# Side-chain changes in a minibinder against the Pathogenicity locus protein

A proline marks this site on the bacterial Pathogenicity locus protein. It sits in a loop with arginines close on either side, just beyond a helical stretch bearing leucine, valine and methionine. The binder is a helical miniprotein of 94 residues. Every structure and effect described here is predicted, and none rests on a binding measurement.

Target sequence: MSEADREKAAKRRLEAVTSSFMRVPRLPVDVARDLLDAGYGHLDQLSGRSAESLLAEIKKRNPEANTTHLAALRLAIYVAETPSPDPKLLFLDCWQQAK

Starting binder: SMSPEERIRDAEKKRRLRVLLEELLALMRPRASEEDIERVRELVEVAEEYGTAENVGKVLKNAVEYTARNLAKTPEDYEILRRIDEKVDEVLRS

Structure prediction before any mutation:
Amino acid sequence: MSEADREKAAKRRLEAVTSSFMRVPRLPVDVARDLLDAGYGHLDQLSGRSAESLLAEIKKRNPEANTTHLAALRLAIYVAETPSPDPKLLFLDCWQQAK
Amino acid sequence: SMSPEERIRDAEKKRRLRVLLEELLALMRPRASEEDIERVRELVEVAEEYGTAENVGKVLKNAVEYTARNLAKTPEDYEILRRIDEKVDEVLRS
């Protein structure tokens, strides 16, 4: 991997780490990166969307994305839609199944 | 790219933000898992290594919000978090 490739990867990771998606408790950084790549720049943009629709958009650019991402996407949508979320629901395990 | 003077100022701001990180971690430590604490450290390290003090400040503010939503319980907890958030802004403005 070239130095230029490493620098580009670092900038992409930096963007994910600083994004508002990181306000979602326990959201994997790679899921935030996938959302950014799909054109979602802010957590608020997830309100009203379905996790399955987001996964389909993500898979257009990241074919490795699969149904294991759905819990993270459901949690992110819940947080985006809920100004005062229930702290007991802020774990990926709570979102393993469609609601 | 940054001038030498800007890089020195940026590094100084990062040192001040590291102090604020340790204040936040002290609040988190009795309430959070080691995994949660290590996640916050890792996110800050990425911003310190590849970004500017402004980027570190954003990561810290996200971590303050995380703590307020998940871990804070008392009015004193929220006051400490509010002060950390204000101090981040003060560092970045300096």
């Amino acid at each position: 991997m070239s130095e230029a490739d490493r620098e580009k990867a670092a900038k992409r990771r930096l963007e994910a780490v600083t994004s508002s998606f990181m306000r979602v408790p326990r959201l994997p950084v790679d899921v935030a990166r996938d959302l950014l790549d799909a054109g979602y720049g802010h957590l608020d943009q997830l309100s009203g969307r379905s996790a399955e629709s987001l996964l389909a958009e993500i898979k257009k650019r990241n074919p490795e994305a699969n149904t294991t991402h759905l819990a993270a996407l459901r949690l992110a949508i819940y947080v985006a839609e809920t100004p005062s979320p229930d702290p007991k629901l802020l774990f990926l395990d709570c979102w393993q199944q469609a609601k | 790219s940054m001038s030498p003077e800007e890089r020195i100022r940026d590094a100084e701001k990062k040192r001040r933000l590291r102090v604020l990180l340790e204040e936040l971690l002290a609040l988190m430590r009795p309430r959070a898992s080691e995994e949660d604490i290590e996640r916050v450290r890792e996110l800050v390290e990425v911003a310190e290594e590849y970004g500017t003090a402004e980027n570190v400040g954003k990561v810290l503010k996200n971590a303050v919000e995380y703590t307020a939503r998940n871990l804070a319980k008392t009015p004193e907890d929220y006051e400490i978090l509010r002060r950390i958030d204000e101090k981040v802004d003060e560092v970045l403005r300096s």

At the start, binder helix 2 runs from target R26 past M22 and V17 to A10, while helix 3 runs back from L14 and T18 toward P25 and P85. Each mutant is made from the reference, the best design so far, and compared with it.

## R39→W

R39→W, in binder helix 2, ranks higher than the start. The arginine rests on target R26 and hydrogen-bonds to the L27 backbone. Tryptophan keeps both interactions and also covers M22, V24 and P25, a largely nonpolar surface that plausibly suits its broad ring. This mutant becomes the reference.

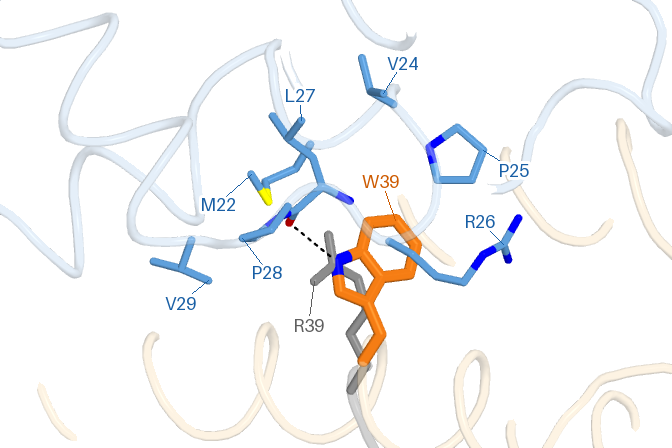
R39→W beside target M22, V24, P25, R26 and L27, with the old side chain gray, the new one orange and target residues blue. Throughout, dashed lines are the polar contacts of just the one model drawn; only those that persist from model to model count as bonds in the text.

## W39→L

With W39→L, the modelled interaction gets much weaker. Leucine holds none of tryptophan's contacts steadily, and binder E35, D36 and Y66 lose interactions with target R26. New hydrogen bonds from binder N62 apparently do not compensate. W39 stays.

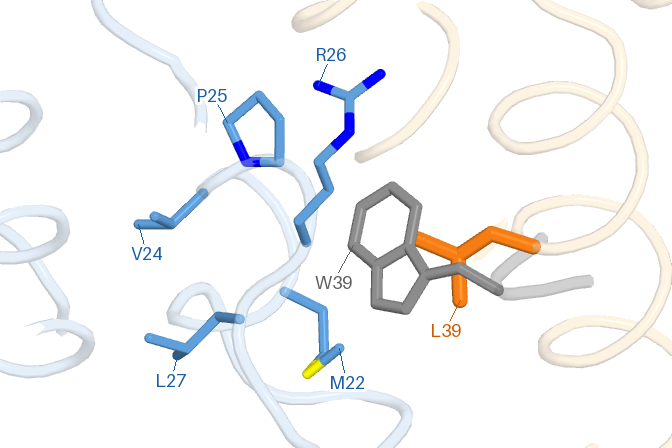
W39→L with target M22, V24, P25, R26 and L27.

## N70→F

N70→F, in helix 3, comes out ahead in the prediction. Asparagine only grazes target L90, whereas phenylalanine settles among P25, V79, P85 and L90. Covering this hydrophobic patch is the likely benefit. Elsewhere, binder N62 gains hydrogen bonds to target T18, S19 and R23, and W39 loses its bond to target L27. F70 is carried forward.

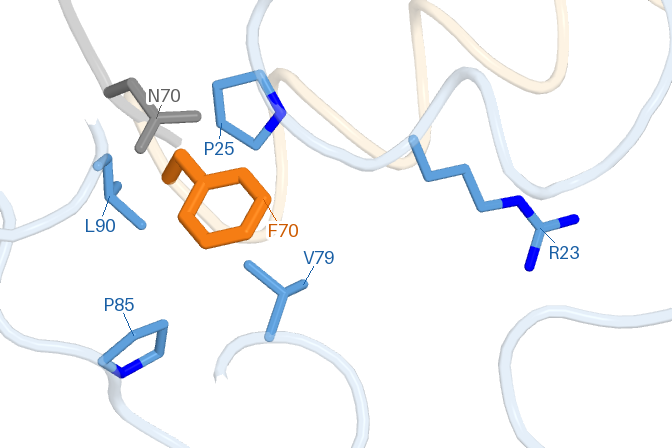
N70→F with target P25, V79, P85 and L90.

## L43→M and N55→L

Together, L43→M in helix 2 and N55→L in helix 3 rank far lower. In the reference, L43 lies against target V17 and M22, and N55 against L14. The mutant cannot be placed reliably on the target, so there are no new contacts to interpret, and neither change can be blamed alone. Both are dropped.

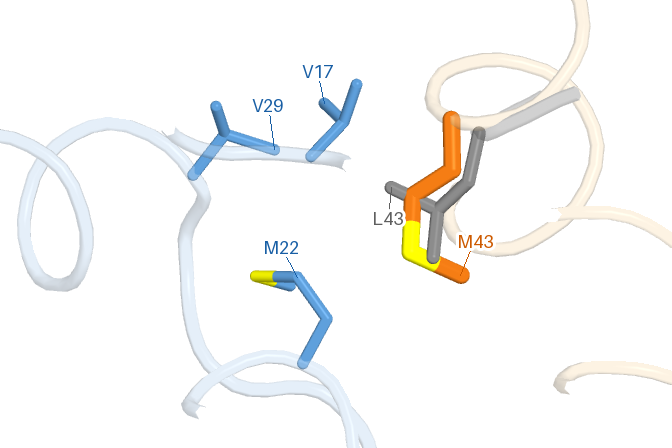
L43→M with target V17, M22 and V29.

## E65→V

E65→V, in helix 3, outperforms the reference in silico. Both side chains lean on target R23, and binder W39 regains its hydrogen bond to the target L27 backbone. Valine may suit the hydrocarbon part of the arginine, but the contacts offer little explanation. V65 is kept.

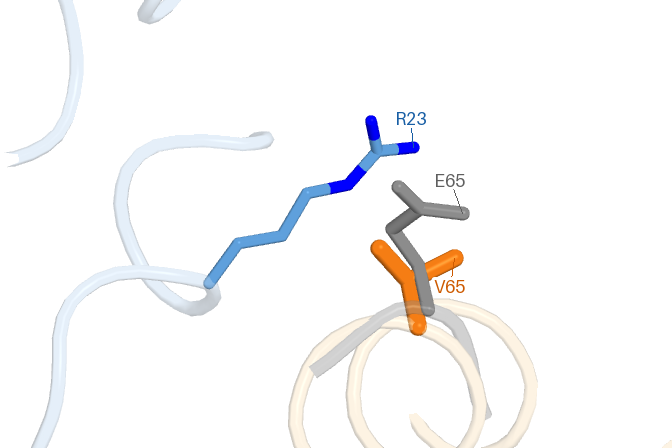
E65→V next to target R23.

## Y66→Q

Y66→Q, in helix 3, leaves the ranking about level. Glutamine keeps tyrosine's contact with target P25, adds R23 and hydrogen-bonds to the M22 backbone. Meanwhile, binder E35 and D36 stop resting on target R26, and W39 leaves target V24. The gains and losses may cancel, and Y66 remains.

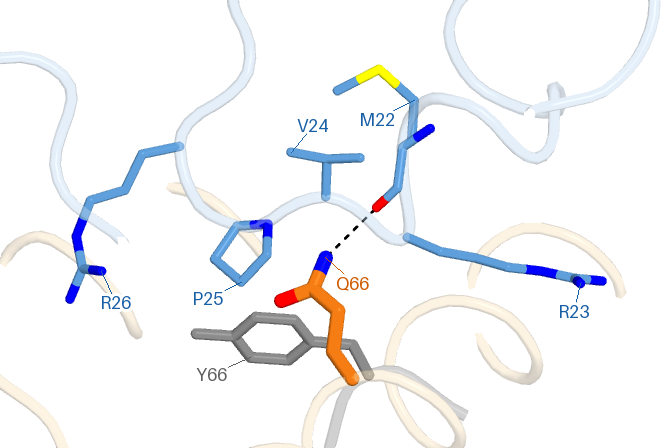
Y66→Q with target M22, R23, V24, P25 and R26.

## W39→N

The modelled interaction gets stronger with W39→N. Tryptophan's contacts from target M22 to L27 disappear, and asparagine forms no lasting ones. Binder E35 and D36 also lose packing against target R26, as does V46 against target R13, so the contacts do not explain the gain. One possibility is that a side chain left without a partner here is better small and polar than greasy like leucine. N39 enters the reference.

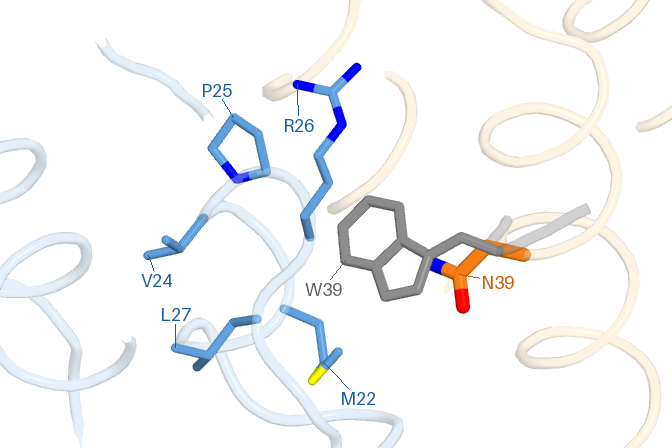
W39→N with target M22, V24, P25, R26 and L27.

## V59→A

V59→A, in helix 3, ranks about the same as the reference. Valine sits against target V17 and T18, while alanine just reaches T18, and binder F70 loses target V79. The prediction seems to tolerate less bulk here, but V59 is retained.

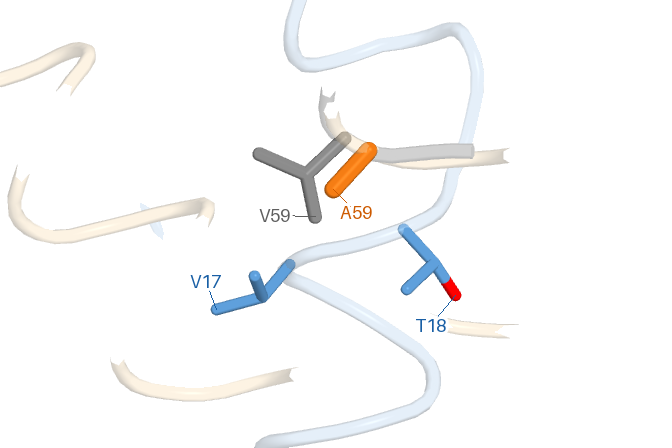
V59→A with target V17 and T18.

## N55→D and V65→E

The helix 3 pair N55→D and V65→E comes out roughly even. Aspartate keeps asparagine's contact with target L14 and adds T18, while glutamate meets R23 as valine does. Valine's earlier advantage may be offset by D55 or may depend on the surrounding sequence; this mutant cannot separate the two. Neither change is kept.

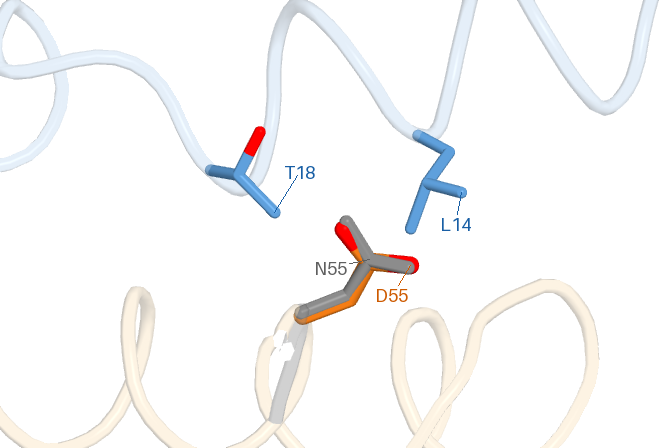
N55→D with target L14 and T18.

## R69→L

R69→L, in helix 3, makes little difference in silico. Arginine hydrogen-bonds to the backbone of target V79 and T82 and lies against V79 and P85. Leucine, which has no side-chain donor, keeps only P85. Binder F70 also loses target V79 and P85, while N55 gains target T18. Those hydrogen bonds appear dispensable, though R69 stays.

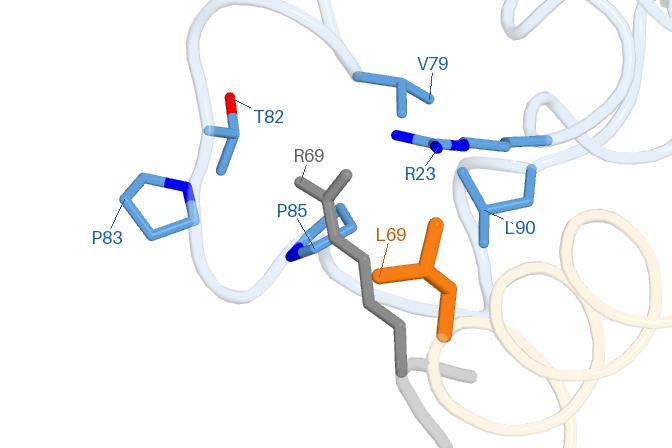
R69→L with target R23, V79, T82, P85 and L90.

## F70→Y

F70→Y comes out far behind in the prediction. Tyrosine still touches target P25, P85 and L90 but loses V79, and binder R69 loses its hydrogen bond to that residue. Other mutants give up V79 without penalty, so the likelier cost is placing a polar hydroxyl in a hydrophobic patch. The reference keeps F70.

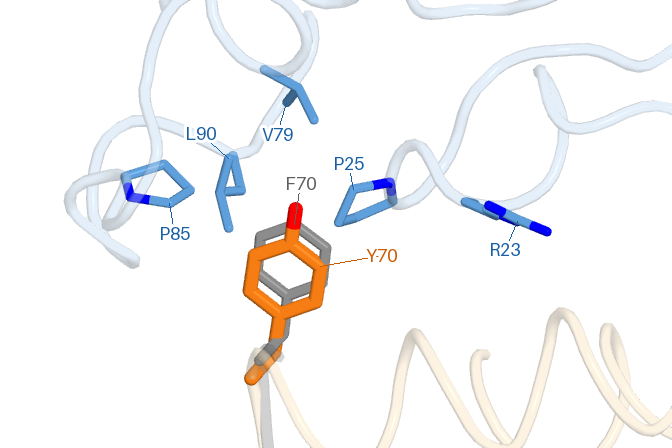
F70→Y with target P25, V79, P85 and L90.

## L43→Y

With L43→Y, the modelled interaction is essentially unchanged. Tyrosine preserves leucine's contacts with target V17 and M22 and extends to V29, while binder F70 slips off target V79. There seems to be room for a ring, but no net reward. L43 remains.

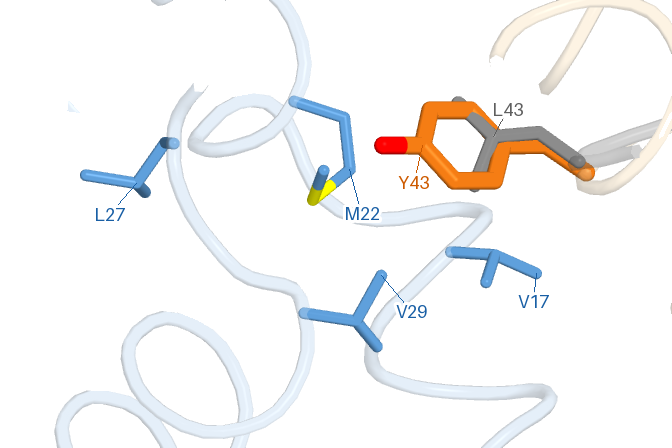
L43→Y with target V17, M22, L27 and V29.

## A47→W

A47→W, in helix 2, underperforms by a wide margin in silico. Alanine lightly brushes target L14, and with tryptophan the prediction finds no dependable arrangement of the complex. The large ring probably does not fit where the helices approach each other. A47 is retained.

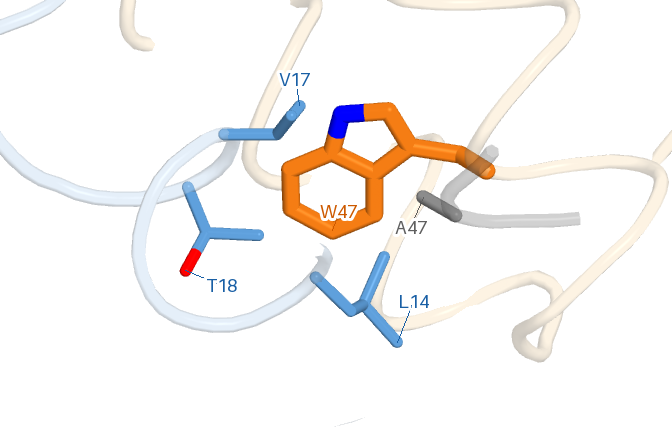
A47→W with target L14, V17 and T18.

## Y50→L

Y50→L, in helix 2, ranks alongside the reference. Tyrosine contacts target A10, and leucine contacts both A10 and R13. This end of the interface apparently accepts an aromatic or an aliphatic side chain. Y50 stays.

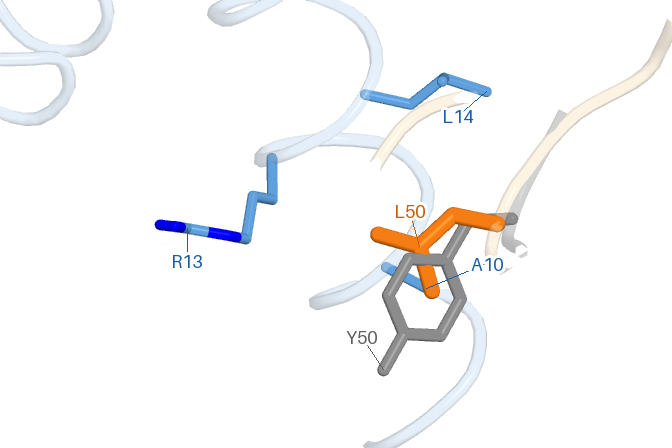
Y50→L with target A10, R13 and L14.

## Y66→S and F70→I

Combined, Y66→S and F70→I rank higher. Serine keeps tyrosine's contact with target P25 and adds R23. Isoleucine holds P25 and L90, gives up V79 and P85, and reaches R26. Binder R69 shifts its hydrogen bonding from the backbone of target V79 and T82 to that of R23, while binder V46 and N55 pick up target R13 and T18, respectively.

The smaller side chains may let helix 3 settle better around the target's P25 loop, though neither change can be credited alone. Both are carried forward.

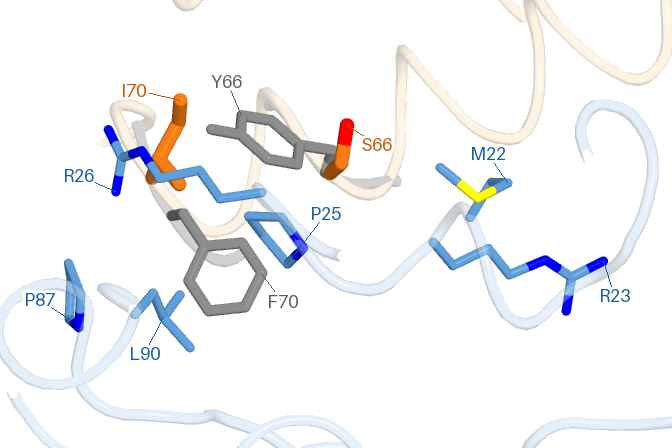
Y66→S and F70→I with target R23, P25, R26 and L90, the old binder laid onto the new pose.

## V46→W

V46→W, in helix 2, comes out neither ahead nor behind. Valine touches target R13 and V17, and tryptophan adds A10 and L14. Binder N62 gains a hydrogen bond to the target V17 backbone, but L43 loses target M22. The added bulk may simply trade one contact for another, and V46 is kept.

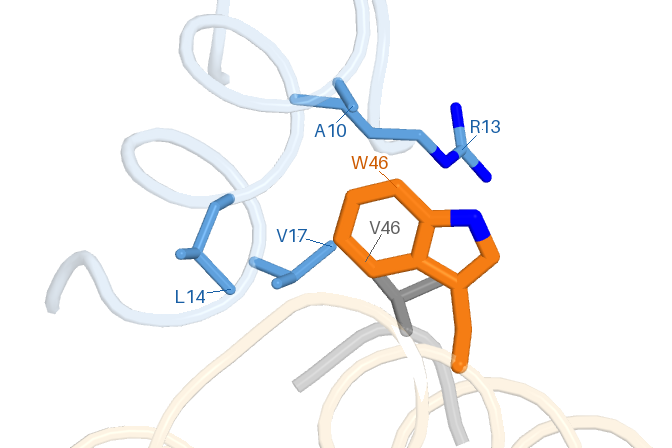
V46→W with target A10, R13, L14 and V17.

## R39→N, E65→V, Y66→S and N70→I together

The best design is the Y66→S and F70→I mutant, which also carries N39 and V65. It ranks far higher than the start, and its interface is predicted with confidence.

Final binder: SMSPEERIRDAEKKRRLRVLLEELLALMRPRASEEDIENVRELVEVAEEYGTAENVGKVLKNAVVSTARILAKTPEDYEILRRIDEKVDEVLRS

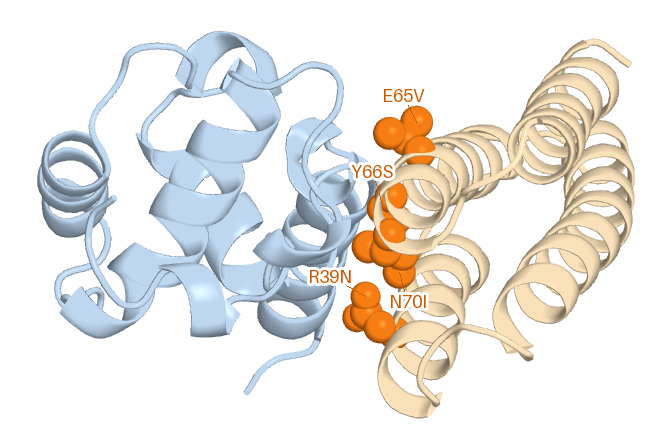
The final complex, with the target pale blue, the binder pale orange and side chains that differ from the start as orange spheres.

The predictions favor a binder whose helix 3 follows the target's P25 loop. Binder position 70 does best with a hydrophobic side chain on target P25 and L90, either phenylalanine or, better, isoleucine paired with serine at 66. Binder V65 lies along target R23, N62 hydrogen-bonds to R23 and the backbone of T18 and S19, and R69 reaches the R23 backbone. Binder D36 supplies an acid for a salt bridge with target R26.

Binder L43, V46 and V59 give nonpolar cover around target V17. Larger rings at 43 or 46 bring no predicted gain, and alanine at 59 and leucine at 50 are tolerated. Position 39 ranks best as asparagine, even without steady contact, and position 47 is favored as alanine. The predictions argue against leucine at 39, tryptophan at 47, tyrosine at 70, and methionine at 43 combined with leucine at 55.